The target is a HEAT repeat domain-containing protein from the Asgard group.

Target sequence: MTSDKILEFIKQLDPENDKIVRMRAAIGLGNFGEEATKAIPALINTLKNDESSKVREHAAKALGEIAKKVPETSIPQKLVDSMLDDPSESVRLIAAEALGELGEKAIPALSIVMCSEADLGVLEKTIETLGKIVETIGSEHQELSQSMITEIITVVKKHTVESLHLAAIDAILKIGEPAIKPLLKIFREEASKDVKTVIEIIFEKLAQKLGYRNKAALIRTHDY

Starting minibinder: MSDEESQEDLDEAKRELKRAVRRAQWQLASIYYNQFDSFSPPEKAEILSITIQLSQLLFKRDDLDEEEARDKLKEVKRLYKEVEEEEQ

Co-folded model of the target and the binder:
Amino acid sequence: MTSDKILEFIKQLDPENDKIVRMRAAIGLGNFGEEATKAIPALINTLKNDESSKVREHAAKALGEIAKKVPETSIPQKLVDSMLDDPSESVRLIAAEALGELGEKAIPALSIVMCSEADLGVLEKTIETLGKIVETIGSEHQELSQSMITEIITVVKKHTVESLHLAAIDAILKIGEPAIKPLLKIFREEASKDVKTVIEIIFEKLAQKLGYRNKAALIRTHDY
Amino acid sequence: MSDEESQEDLDEAKRELKRAVRRAQWQLASIYYNQFDSFSPPEKAEILSITIQLSQLLFKRDDLDEEEARDKLKEVKRLYKEVEEEEQ
Repeated sequence: MTSDKILEFIKQLDPENDKIVRMRAAIGLGNFGEEATKAIPALINTLKNDESSKVREHAAKALGEIAKKVPETSIPQKLVDSMLDDPSESVRLIAAEALGELGEKAIPALSIVMCSEADLGVLEKTIETLGKIVETIGSEHQELSQSMITEIITVVKKHTVESLHLAAIDAILKIGEPAIKPLLKIFREEASKDVKTVIEIIFEKLAQKLGYRNKAALIRTHDY
Repeated sequence: MSDEESQEDLDEAKRELKRAVRRAQWQLASIYYNQFDSFSPPEKAEILSITIQLSQLLFKRDDLDEEEARDKLKEVKRLYKEVEEEEQ
């Protein structure tokens, strides 16, 4: 039965088993999705403690696939712990992706990563994930968009890396029209030429996307 | 006390306040994740607003606005108590 198979996979996660057995167990549990809710404690332990980065990767993936409807308080925190602390870059990025699979519920945990000592790859993935979540839930959330714009631009100010700036531009474009007024406020108060350039690029791209003649027309329409 | 001892006490108090802010972030993340379907859209917006304001406090590192931090921690404590009372 499904329950018996899930219990069998949980036992196969035991470190005494070969790496391939543990990896296949994590994959199998992920394929059961929310039916494998009882596996969450074992997958969290595997994510934290397994010696193989490949097994830890699949544990993170499985948690993302299982956890969408589960009231387990530690999953977002354990994924963030991996995003910040796992020695494998691949595990860190897969944990970020798994956290994103939780959708809107994960926004506070993603915000915690943004103000943490994450590496640049994790920050880029986090910004990308936030943009996708906001795009999915729609542009009607003006207060959410305002707060997210502030946080993303704060990260852009802290890091002068082009790839991070491109990730921020792409995420803010996904937010769309709700980003314009928060960006205008930030632009007027901003002293950094690098940050102003990023915001100007966003205005140019938003004007094109939303059908304005140019960024001046976009700004004039929203500057009130 | 000496200037060095007074400065060390202030630095430790600031570090403790930063840790309290991080704990509050996780309290909000936890209730947001676990109680998501129980919150109205305005309540979700409130939790997210407080979460991001806590993040903004931590971005300032050595220039932490301690009064604002303490005010936000009180706000989180009130909200967390309300959620716990509803669970009973």

All structures and binding effects described here are computed, not measured.

## Mutant 1

Changing binder glutamine 25 to arginine, alanine 29 to methionine, tyrosine 33 to isoleucine and serine 55 to threonine sharply decreases predicted affinity. Met29 reaches target Pro76, Gln77 and Ala109, but position 33 loses its hydrogen bonds to the target backbone, and position 55 those to target Ser111 and Glu151. The added packing may not repay these polar losses. The starting design remains the baseline, which changes only when a mutant improves on it.

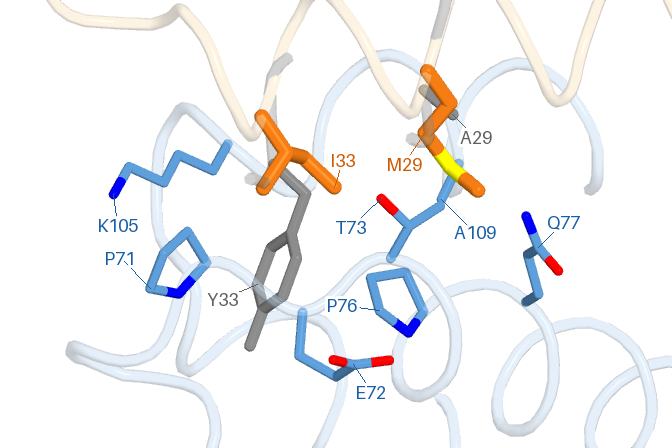
Tyrosine 33 to isoleucine and alanine 29 to methionine near target Pro71, Pro76 and Gln77, with old side chains gray, new ones orange and target residues blue. Each close-up shows one of several predicted models, with close polar atoms joined by dashes; some don't hold up in repeat predictions, and the text doesn't count them.

## Mutant 2

Alanine 29 to tryptophan, asparagine 34 to glutamate, leucine 48 to glutamate and phenylalanine 59 to leucine are together expected to hurt. Binder Glu48 puts a negative charge beside target Glu104, where leucine offered nonpolar packing, so repulsion may contribute. Leu59 also loses contact with target Lys158.

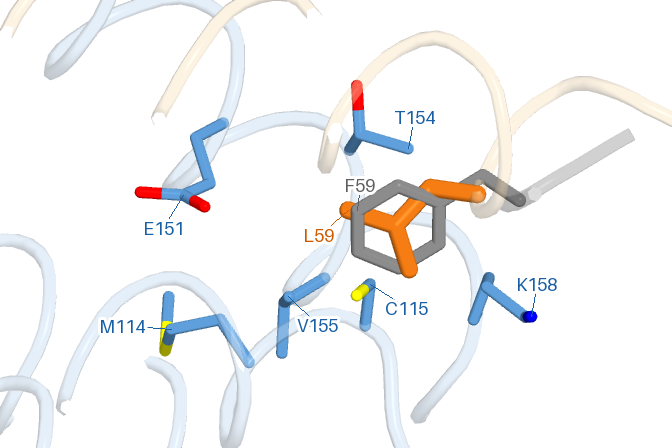
Phenylalanine 59 to leucine near target Cys115, Thr154 and Val155.

## Mutant 3

Glutamine 25 to leucine, in the binder's first helix, is predicted to impair binding. Both side chains rest against target Ile112, so the local contact does not explain this. Elsewhere, binder Ala29 and Leu48 lose target Pro108, suggesting a shift in seating.

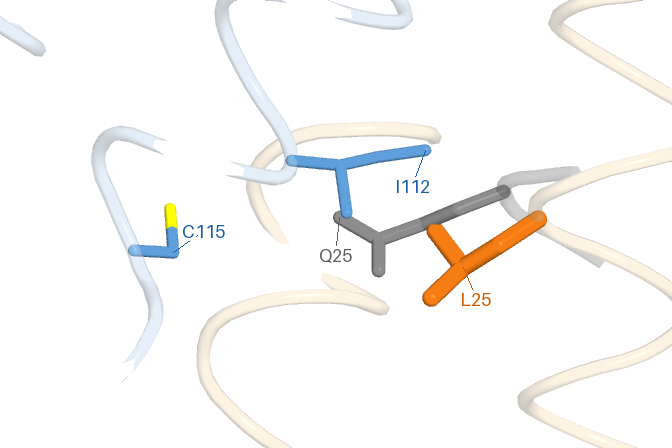
Glutamine 25 to leucine near target Ile112 and Cys115.

## Mutant 4

Combining tryptophan 26 to leucine, tyrosine 33 to asparagine, phenylalanine 36 to histidine and threonine 51 to tyrosine is computed to be highly unfavorable. No reliable bound arrangement emerges. The original aromatic rings cover target Pro76, Val80, Lys105 and Ile112, and losing them together plausibly removes too much packing.

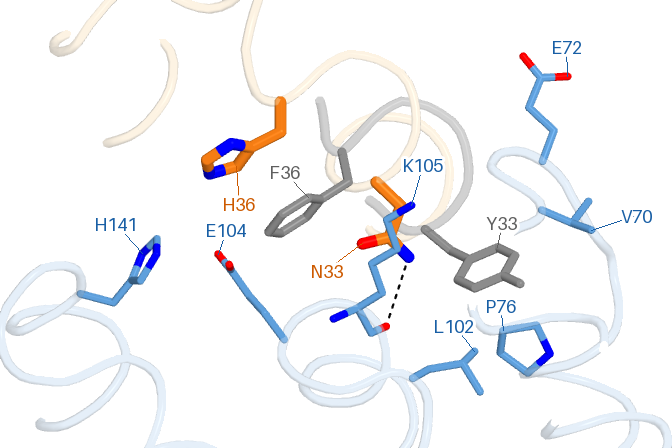
Tyrosine 33 to asparagine and phenylalanine 36 to histidine near target Pro76, Glu104 and Lys105.

## Mutant 5

With arginine 22 to leucine, lysine 44 to methionine, leucine 48 to phenylalanine and phenylalanine 59 to methionine, predicted affinity decreases steeply. Phe48 gains target Leu144, Ser147 and Met148, but Met59 loses target Val155 and Lys158, and binder Ser55 no longer bonds to target Glu151. The bulkier Phe48 may displace the binder's second helix.

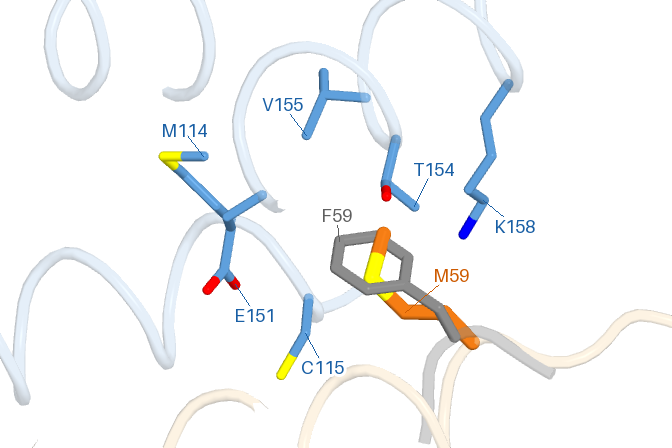
Phenylalanine 59 to methionine near target Cys115 and Thr154.

## Mutant 6

Lysine 60 to arginine leaves predicted affinity about the same. The positive charge is preserved, and neither side chain touches the target consistently. The baseline keeps lysine.

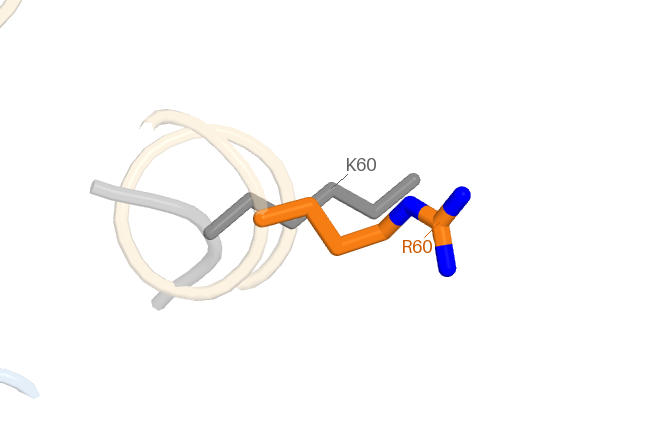
Lysine 60 to arginine, with no target residue close enough to show.

## Mutant 7

Alanine 45 to isoleucine, isoleucine 52 to valine, serine 55 to arginine and phenylalanine 59 to tryptophan are jointly predicted to impair binding. Arg55 forms a salt bridge with target Glu151, yet Trp59 loses target Cys115 and Val155, and Gln56 its hydrogen bond to target Thr154. Two enlarged neighbors may crowd this end of the second helix.

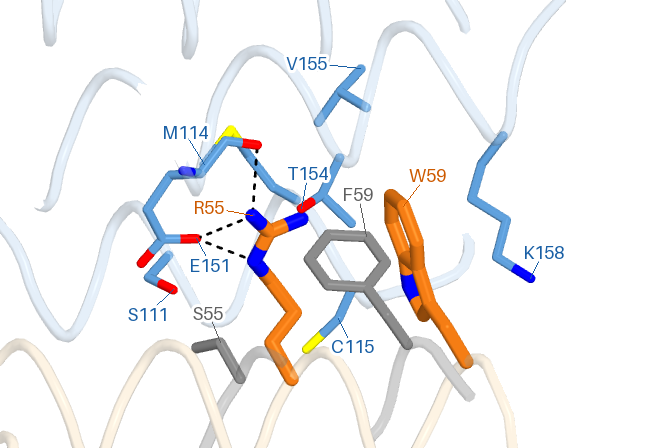
Serine 55 to arginine and phenylalanine 59 to tryptophan near target Cys115, Glu151 and Thr154.

## Mutant 8

This mutant combines glutamine 25 to glutamate, serine 30 to asparagine, phenylalanine 36 to leucine and lysine 44 to phenylalanine, and is expected to hurt considerably. Glu25 and Leu36 keep their predecessors' partners. The cost may lie elsewhere: hydrogen bonds to target Ser111 and Ser116 disappear, and binder Thr51 leaves target Pro108.

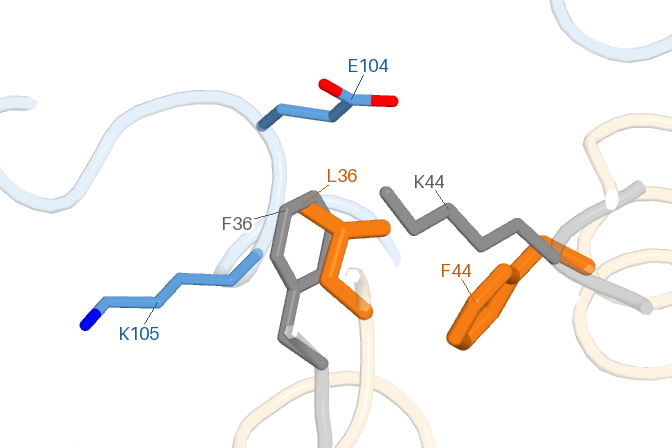
Phenylalanine 36 to leucine and lysine 44 to phenylalanine, shown with target Glu104 and Lys105.

## Mutant 9

Arginine 22 to lysine, tyrosine 32 to histidine, phenylalanine 36 to valine and leucine 48 to alanine greatly decrease predicted affinity. The binder cannot be placed with confidence. Shrinking positions 32, 36 and 48 probably strips packing from the target stretch between Glu104 and Pro108.

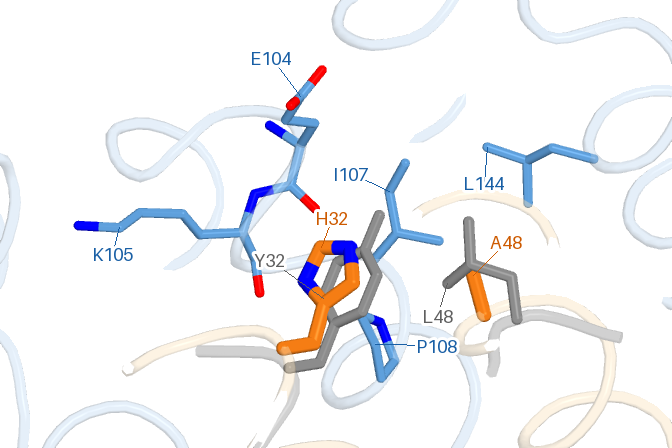
Tyrosine 32 to histidine and leucine 48 to alanine near target Glu104, Ile107 and Pro108.

## Mutant 10

Arginine 22 to isoleucine is computed to be roughly neutral and is not kept. Arginine's hydrogen bond to target Ser116 and its contact with target Ile112 both vanish, suggesting that they contribute little.

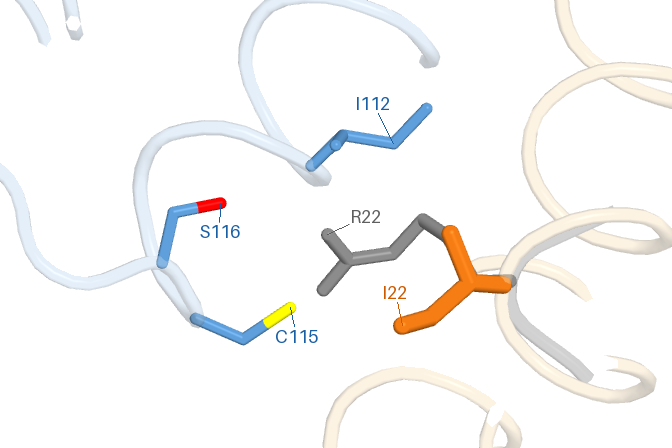
Arginine 22 to isoleucine, shown with target Ile112 and Ser116.

## Mutant 11

Together, glutamine 25 to serine, tyrosine 32 to valine, glutamine 56 to glutamate and phenylalanine 59 to tyrosine are predicted to impair binding severely. Val32 cannot make tyrosine's hydrogen bond to target Glu104, and binder Ser55 loses its bond to target Glu151. New contacts, including a salt bridge from binder Asp37 to target Lys105, apparently do not compensate.

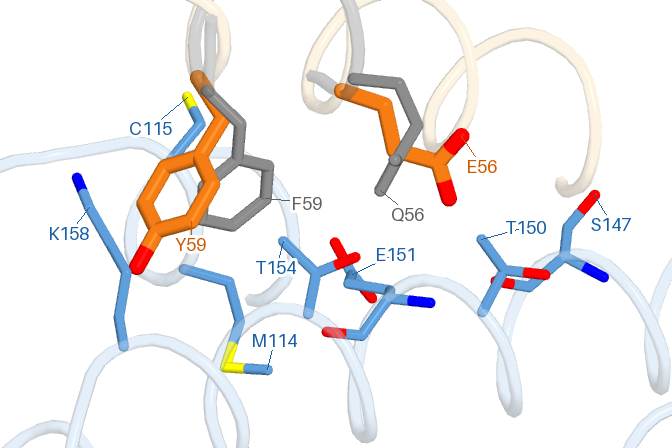
Phenylalanine 59 to tyrosine and glutamine 56 to glutamate near target Cys115, Glu151 and Thr154.

## Mutant 12

With glutamine 25 to leucine, asparagine 34 to glutamate, serine 49 to isoleucine and glutamine 56 to isoleucine, predicted affinity increases. Ile49 settles against target Glu143 and Leu144, whereas serine only grazed target Ser147. Ile56 trades a hydrogen bond for packing against target Thr150 and Glu151. Since Leu25 alone is unfavorable and Glu34 makes little contact here, the isoleucines are the likelier contributors, though neither is tested alone. All four replacements enter the baseline.

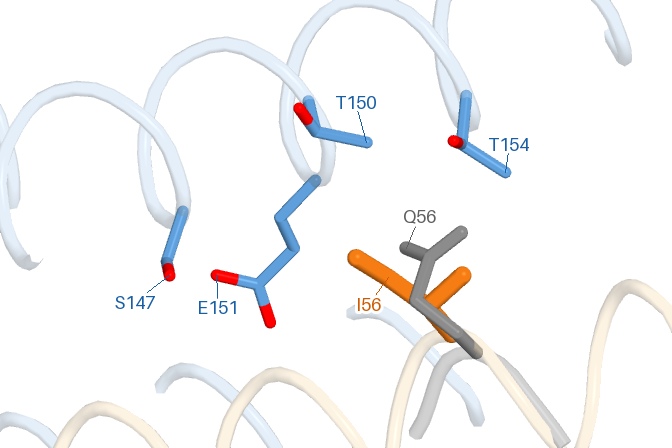
Glutamine 56 to isoleucine near target Thr150, Glu151 and Thr154.

## Mutant 13

Tyrosine 32 to alanine, phenylalanine 36 to methionine, threonine 51 to glutamine and isoleucine 56 to valine are computed to be strongly unfavorable against the new baseline. Ala32 still touches target Pro108 but no longer reaches Glu104 or Lys105. Both target residues gain salt bridges from elsewhere on the binder, which seem a poor substitute for aromatic packing.

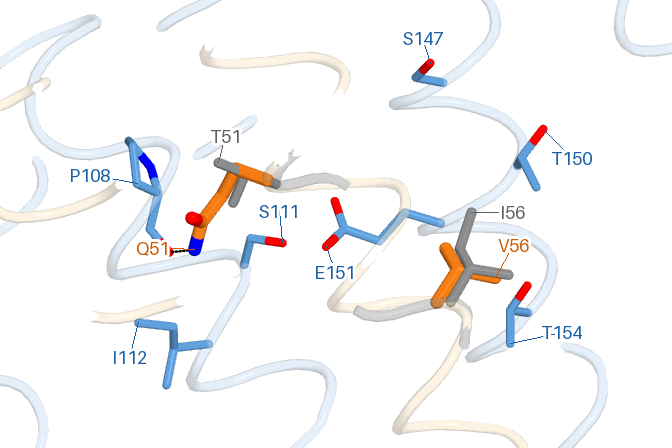
Isoleucine 56 to valine and threonine 51 to glutamine near target Pro108, Thr150 and Glu151.

## Mutant 14

Phenylalanine 36 to tyrosine makes essentially no difference to predicted binding. The new hydroxyl bonds to target Glu104 while binder Tyr32 loses its own bond there, so the exchange probably cancels out. Phe36 stays.

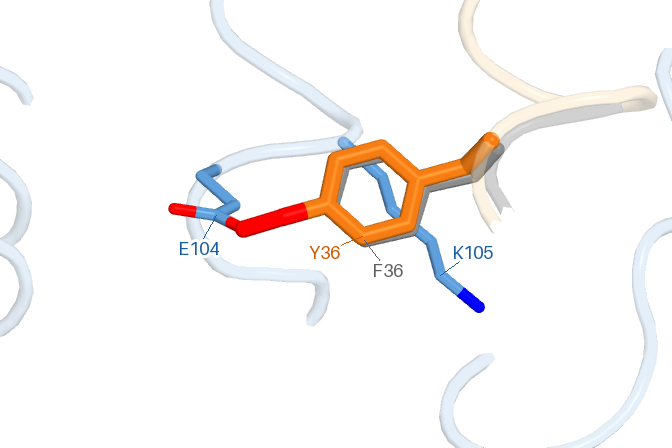
Phenylalanine 36 to tyrosine near target Glu104 and Lys105.

## Mutant 15

The combination of glutamate 5 to aspartate, tyrosine 32 to phenylalanine, isoleucine 49 to arginine and isoleucine 56 to valine is expected to hurt. Phe32 retains the ring contacts but lacks the hydroxyl for target Glu104, and Arg49 gives up close packing with target Glu143 and Leu144. Either loss could matter. Binder Val56 keeps the same partners, and position 5 makes no lasting contact.

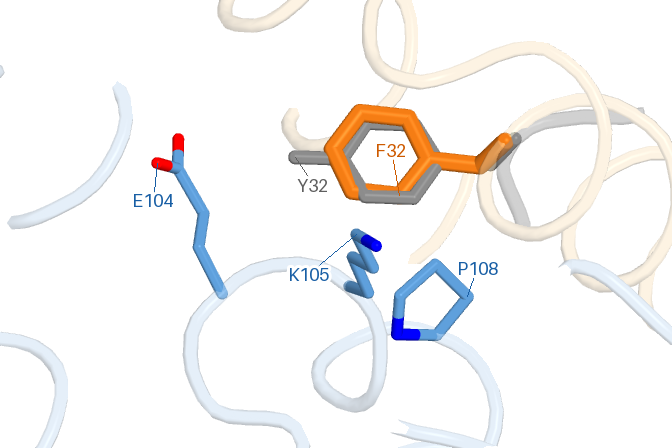
Tyrosine 32 to phenylalanine near target Glu104, Lys105 and Pro108.

## Mutant 16

After arginine 22 to alanine, leucine 25 to methionine, tyrosine 33 to valine and isoleucine 49 to valine, predicted affinity is about unchanged. Val33 loses the hydrogen bonds to the backbone of target Ala67 and Val70, while Met25 spreads across target Ser111, Ile112 and Cys115. Either the gains offset the loss or Tyr33 matters less than its contacts suggest. None is carried forward.

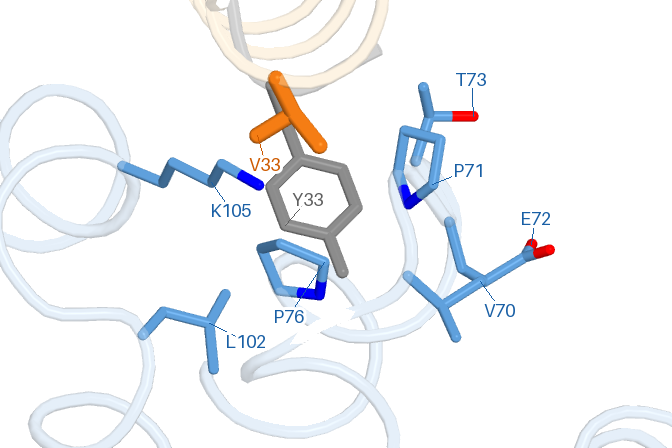
Tyrosine 33 to valine near target Val70, Pro71 and Thr73.

## Mutant 17

Phenylalanine 59 to isoleucine is predicted to improve binding and joins the baseline. Ile59 keeps target Met114, Cys115 and Thr154 while releasing Val155 and Lys158. Binder Lys60 now touches target Thr154, and binder Ser30 bonds to target Thr73. The compact, branched side chain may let the helices seat better. Leucine and methionine appear here only alongside other replacements, so their own effects are unknown.

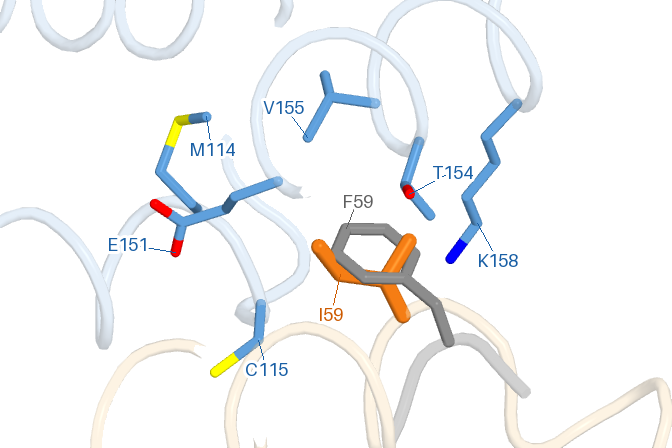
Phenylalanine 59 to isoleucine near target Met114, Cys115 and Thr154.

## Final design

Mutant 17 is the best design by predicted affinity, differing from the start at Leu25, Glu34, Ile49, Ile56 and Ile59.

Final sequence: MSDEESQEDLDEAKRELKRAVRRALWQLASIYYEQFDSFSPPEKAEILIITIQLSILLIKRDDLDEEEARDKLKEVKRLYKEVEEEEQ

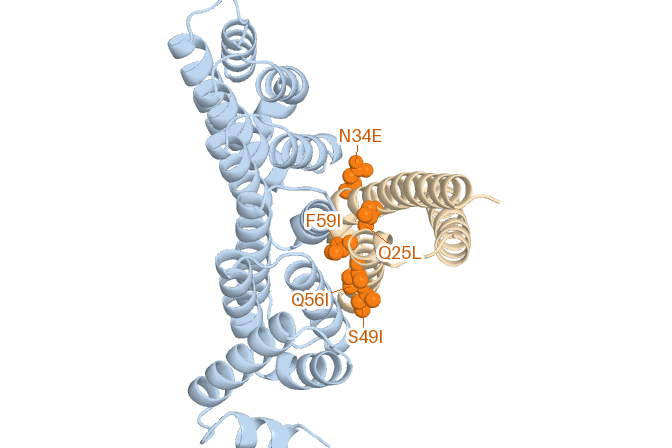
The final complex, with the target pale blue, the binder pale orange and the replaced side chains as orange spheres.

## What the predictions favor

On the binder's first helix, the predictions favor aromatic rings over target Glu104, Lys105 and Pro108: tyrosine at 32, and phenylalanine or tyrosine at 36. Trp26 covers target Pro76, Val80 and Ile112. Evidence for needing these rings comes from combined replacements. Binder Arg22 appears dispensable, and Tyr33 can be replaced in at least one context.

On the second helix, they favor medium-sized aliphatic side chains: Leu48 against target Ile107 and Pro108, Ile49 against target Leu144, Ile52 and Ile56 around target Glu151, and Ile59 against target Met114 and Cys115. Only Ile59 has an isolated predicted benefit. A small serine at 55 supplies hydrogen bonds to target Ser111 and Glu151.

The predictions disfavor combinations that shrink binder position 32, remove several interface rings, enlarge Ser55, or put a charge at 48 or 49. An extra salt bridge or hydrogen bond is not in itself expected to help.